Substitutions in a minibinder against glycine cleavage system protein H

The target is a bacterial glycine cleavage system protein H.

Target sequence: MLYSKTHEWFDKDANRIGITDHAQNALGDLTYIEILVEEGDEVSIGDEIAEIDSVKTSEVVYSPVSGIVASVNEDLEDSPQLINASAENEGWLVSFSSFDKNEDLMNSAAYETYRQEEH

Starting binder: HIMSIIIAIPILAPIYIRTKEKVEYYRERVAYYDDNPELLNSEEDKKDYQDNLDELRYYLYELYVVRKPLRKKIRELKAAL

All structures and changes in binding described here are computed predictions, with no measurements behind them.

Variant 1 is Leu56→Gly + Leu60→Met, made on the starting binder, the first template. Both leucines sit in helix 2, Leu56 against target Val55 and Leu60 against target Thr31 and Tyr32. The predicted verdict is detrimental, so the template stays. Met60 trades target Thr31 for Asp53, and Gly56 holds nothing. Lost hydrophobic contact is a likely cost, even though binder Arg57 now meets target Val55.

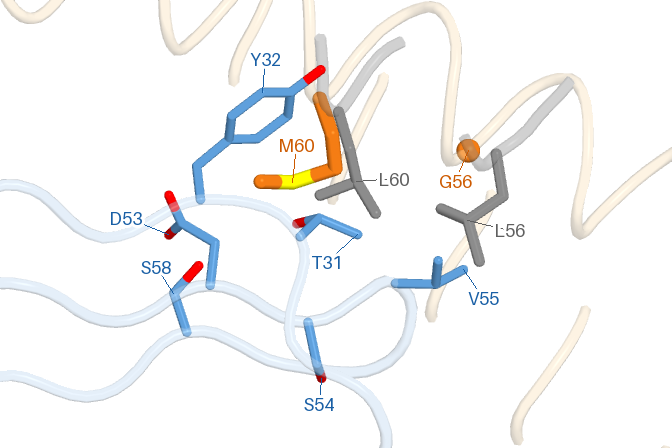
Leu56→Gly + Leu60→Met near target Thr31, Tyr32, Asp53 and Val55, with old side chains gray, new ones orange and target residues blue. Dashes in these pictures mark polar contacts in a single prediction; the text counts only contacts that most of the models share.

Variant 2 is Leu60→Tyr + Lys68→Arg. Leu60 covers target Thr31 and Tyr32, while Lys68, further along helix 2, touches target Glu34 and pairs with target Glu77. This greatly weakens predicted affinity. No reliable binding mode emerges, so crowding by the larger tyrosine is only a guess.

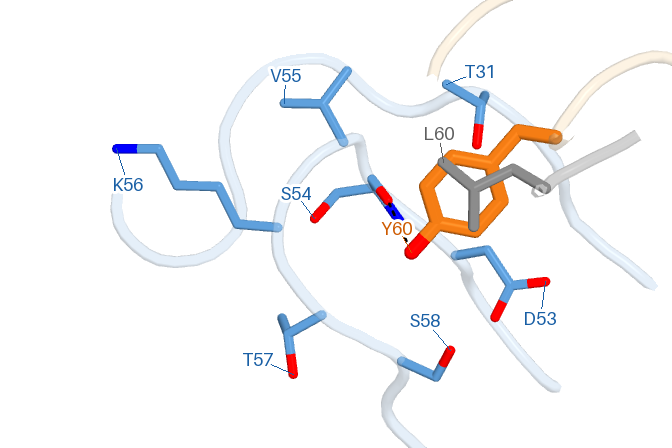
Leu60→Tyr near target Thr31 and the stretch from Asp53 to Ser58.

Variant 3 is Arg27→Gln + Leu60→Ile. Arg27, in helix 1, hydrogen bonds to the target's Ser58 and to its loop backbone at Ser54, Val55 and Thr57. Leu60 lies on target Thr31 and Tyr32. On this prediction, binding would be much weaker. The binder's placement becomes uncertain. Shorter, neutral glutamine probably cannot reproduce arginine's hydrogen bonds, though isoleucine may also contribute.

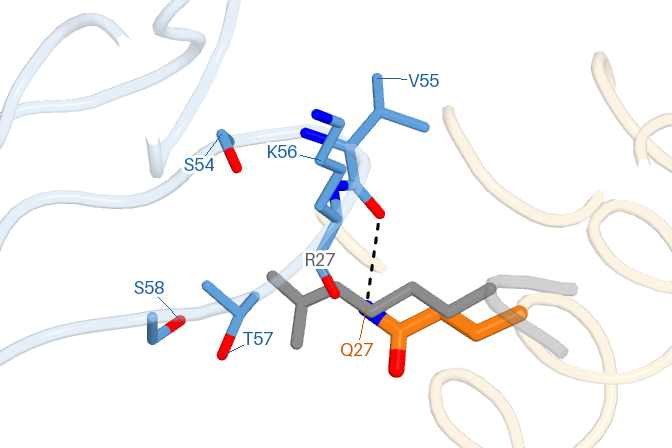
Arg27→Gln beside target Ser54 through Ser58.

Variant 4 is Tyr64→Trp + Arg67→Leu, both in helix 2. Tyr64 rests on target Tyr32 and hydrogen bonds to target Glu77, and Arg67 forms salt bridges with target Glu34, Glu51 and Asp53. The modelled complex seems far more loosely bound. Its geometry is too uncertain to read, but leucine cannot pair with those acids, a plausible cause alongside tryptophan's bulk.

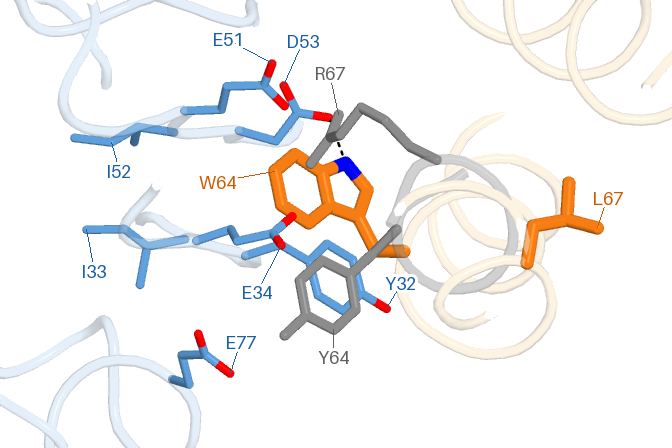
Tyr64→Trp + Arg67→Leu with target Tyr32, Glu34, Glu51, Asp53 and Glu77.

Variant 5 is Lys20→Ser + Leu63→Arg, in helices 1 and 2 respectively. Neither original residue keeps contact with the target. The computed verdict is beneficial, and this becomes the template. Arg63 makes a salt bridge with target Asp53 and a hydrogen bond to target Ser58, although binder Tyr64 loses its bond to target Glu77. Ser20 touches nothing, so a long cation reaching the acidic surface is the likelier explanation, though it is not tested alone.

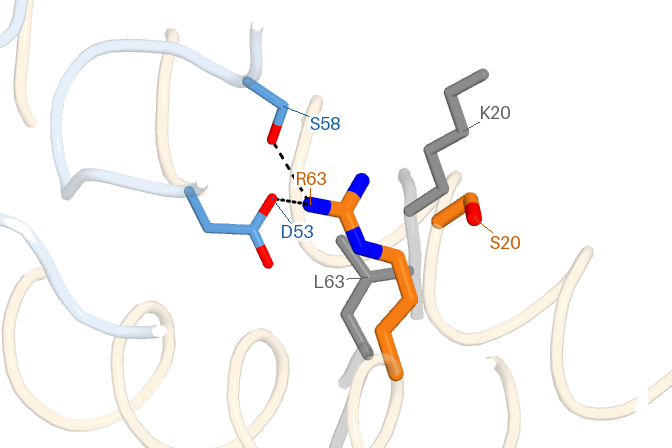
Lys20→Ser + Leu63→Arg, shown with target Asp53 and Ser58.

Variant 6 is Leu53→Val + Arg71→Lys, both in helix 2. Leu53 contacts target Val55, while Arg71 lies against target Leu36 and bridges target Glu34 and Glu51. Predicted affinity drops sharply. Val53 falls short of the target, and Lys71 keeps target Leu36 and Glu51 but exchanges Glu34 for Glu48. Binder Arg75 also loses a salt bridge to target Glu38. Either shortened side chain could be responsible.

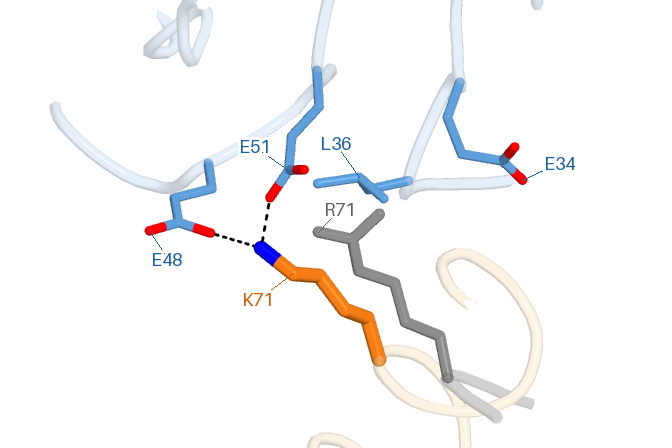
Arg71→Lys among target Glu34, Leu36, Glu48 and Glu51.

Variant 7 is Arg57→Leu + Arg71→Lys. Arg57, in helix 2, only grazes target Val55, and Arg71 engages target Glu34, Leu36 and Glu51. With this pair, the predicted complex seems more loosely bound. Leu57 brushes target Thr31 and Val55, and Lys71 retains only the bridge to target Glu51. Both lysine variants lose contact between position 71 and target Glu34, suggesting that charge alone is insufficient here.

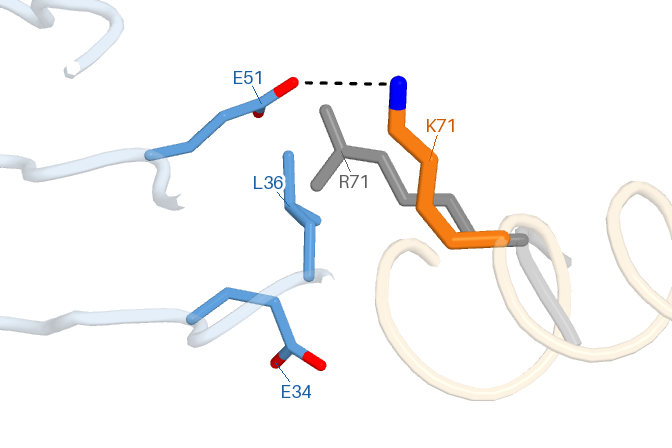
Arg71→Lys with target Glu34, Leu36 and Glu51.

Variant 8 is Lys68→Val + Arg71→His. Lys68 contacts target Glu34 and Glu77, and Arg71 contacts target Glu34, Leu36 and Glu51. On this prediction, binding would be stronger, and both substitutions join the template. The salt bridges at both positions disappear, yet Val68 still touches target Glu34, and His71 hydrogen bonds to that glutamate while resting on target Leu36. Fit may matter more than charge here, with less flexible side chains cheaper to immobilize, but the credit cannot be divided.

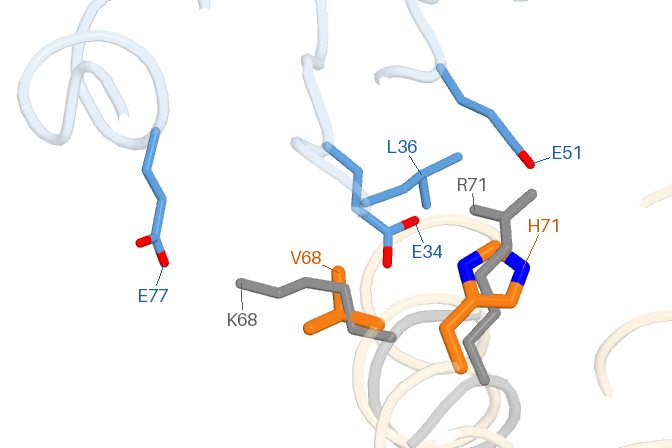
Lys68→Val + Arg71→His with target Glu34, Leu36, Glu51 and Glu77.

Variant 9 is Leu60→Lys + Tyr64→Val. Both original residues sit against target Tyr32. The predicted verdict is severely detrimental. No dependable complex is found, perhaps because adding a charge and removing a ring spoils the nonpolar cover for that tyrosine.

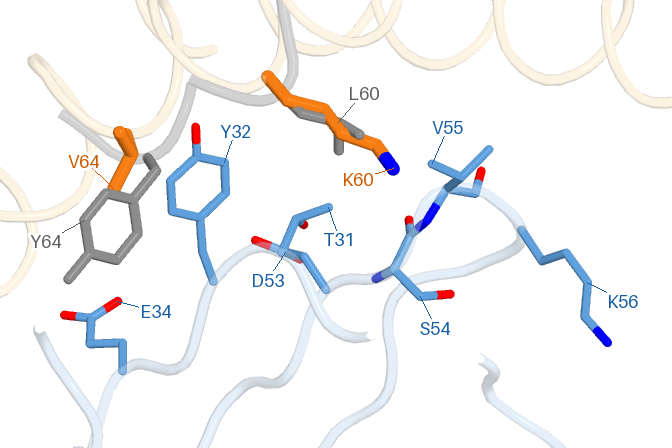
Leu60→Lys + Tyr64→Val, overlaid on the template's pose, near target Thr31, Tyr32, Glu34 and Asp53.

Variant 10 is Glu43→Lys + Arg57→Ile. In helix 2, Glu43 has no lasting target contact, and Arg57 skims target Thr31 and Val55. The pair weakens predicted affinity. Neither new residue holds the target, and binder Arg27, Leu53 and Leu60 actually gain contacts, so the interface does not explain the loss.

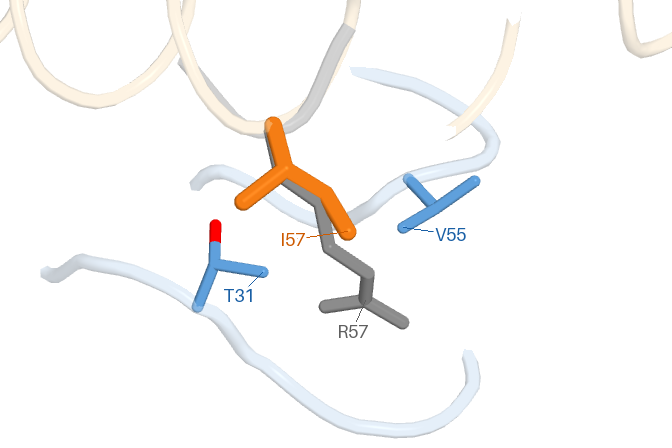
Arg57→Ile near target Thr31 and Val55.

Variant 11 is Arg18→Ala + Tyr61→Arg. Arg18, in helix 1, is off the interface, while Tyr61, in helix 2, leans on target Tyr32. The modelled complex seems about as tightly bound, and the template stays. Arg61 leans on the same tyrosine, so this contact apparently needs no aromatic ring.

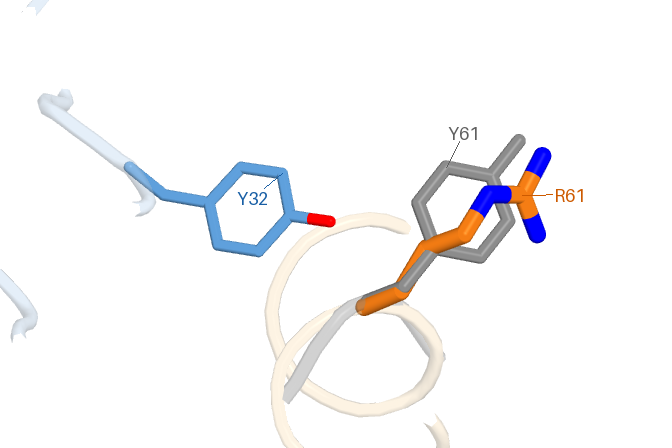
Tyr61→Arg beside target Tyr32.

Variant 12 is Arg67→His + Val68→Arg. Arg67 bridges target Glu34, Glu51 and Asp53, and Val68 touches target Glu34. Binding is predicted to be far weaker. There is no trustworthy arrangement to inspect, but short, mostly neutral histidine probably cannot span those acids, and an arginine next door does not rescue it.

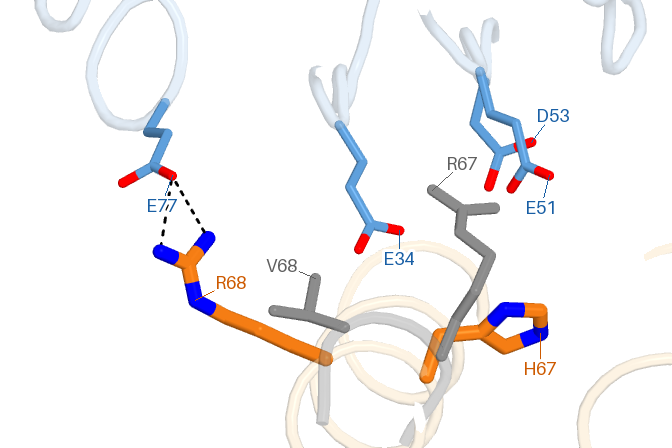
Arg67→His + Val68→Arg with target Glu34, Glu51, Asp53 and Glu77.

Variant 13 is Leu60→Arg + Val68→Ala, replacing residues that contact target Tyr32 and Glu34 respectively. The computed effect is strongly detrimental. The binder cannot be placed with confidence. Position 60 may need leucine's particular nonpolar shape, although trimming Val68 could hurt too.

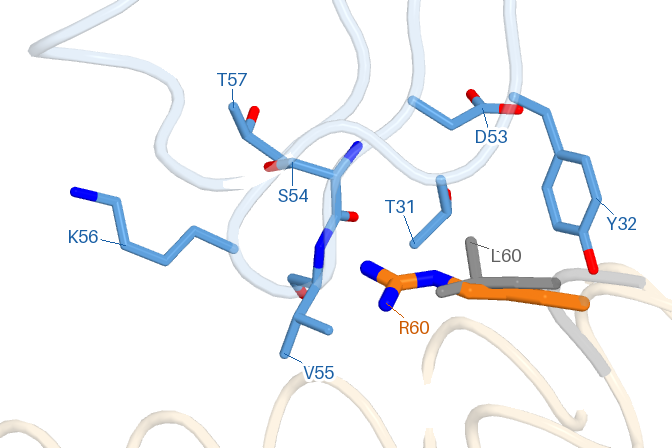
Leu60→Arg, overlaid on the template's pose, near target Thr31, Tyr32 and Asp53.

Variant 14 is Glu21→Ala + Tyr61→Arg. Glu21, in helix 1, has no stable target partner, and Tyr61 touches target Tyr32. Predicted affinity is left roughly as is, and neither substitution is kept. Arg61 again preserves the contact, supporting the idea that this position is tolerant.

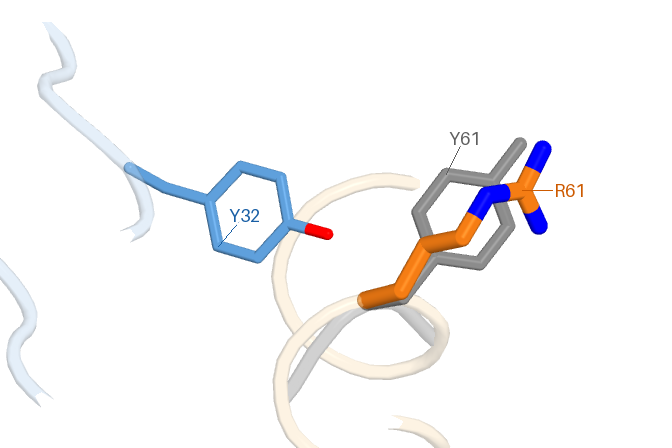
Tyr61→Arg with target Tyr32.

Variant 15 is Leu53→Val + Arg75→Asn. In this template Leu53 only brushes target Val55, while Arg75, late in helix 2, pairs with target Glu38 and Asp41. The predicted complex seems much more loosely bound. Val53 loses contact, and Asn75 merely grazes target Leu36. The missing salt bridges are a likely cause, but both variants containing Val53 fare very poorly, so it may share the blame.

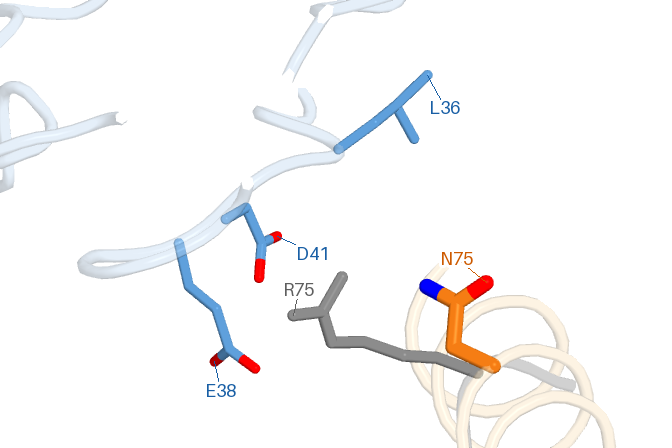
Arg75→Asn near target Leu36, Glu38 and Asp41.

Variant 16 is Ser4→Ala + Pro10→Leu, at helix 1 positions outside the interface. On this prediction, binding would be little different, and the template stays. Neither new residue engages the target, which probably explains the indifference.

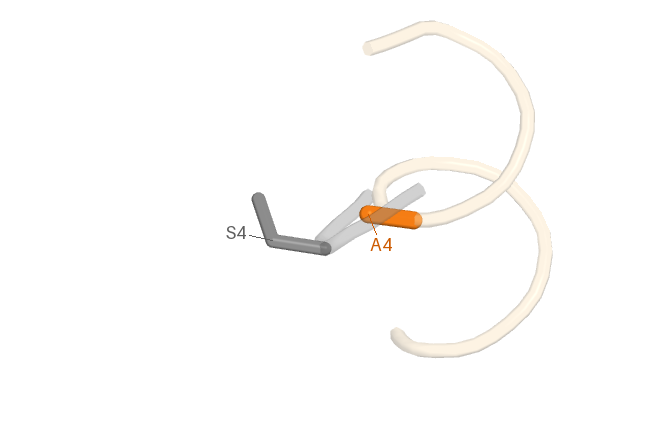
Ser4→Ala, with no target residue close enough to show.

The best design is variant 8, carrying Lys20→Ser + Leu63→Arg + Lys68→Val + Arg71→His, and it is predicted to bind far better than the start.

Final binder: HIMSIIIAIPILAPIYIRTSEKVEYYRERVAYYDDNPELLNSEEDKKDYQDNLDELRYYLYERYVVRVPLHKKIRELKAAL

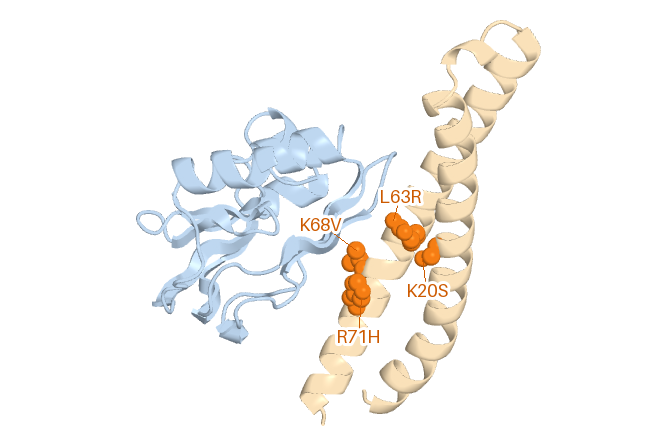
The final complex, with the target pale blue, the binder pale orange and substituted side chains as orange spheres.

Against this target, the predictions favor a nonpolar patch flanked by arginines. Binder Arg27 hydrogen bonds to the target's Ser54 to Thr57 loop, Arg63 and Arg67 between them meet target Glu34, Glu51 and Asp53, and Arg75 reaches target Glu38 and Asp41. In the patch, Leu56 covers target Val55, and Leu60 and Tyr64 cover target Tyr32, while position 61 accepts tyrosine or arginine. Near target Glu34 and Leu36, the compact Val68 and His71 pair is preferred over the original long cations.

The predictions disfavor replacing binder Leu60, shortening Arg27, Arg67 or Arg75, trimming Leu53 or Leu56, changing Tyr64, and putting aliphatic residues at 57, arginine at 68 or lysine at 71. Since every substitution comes paired with another, each of these warnings remains an inference.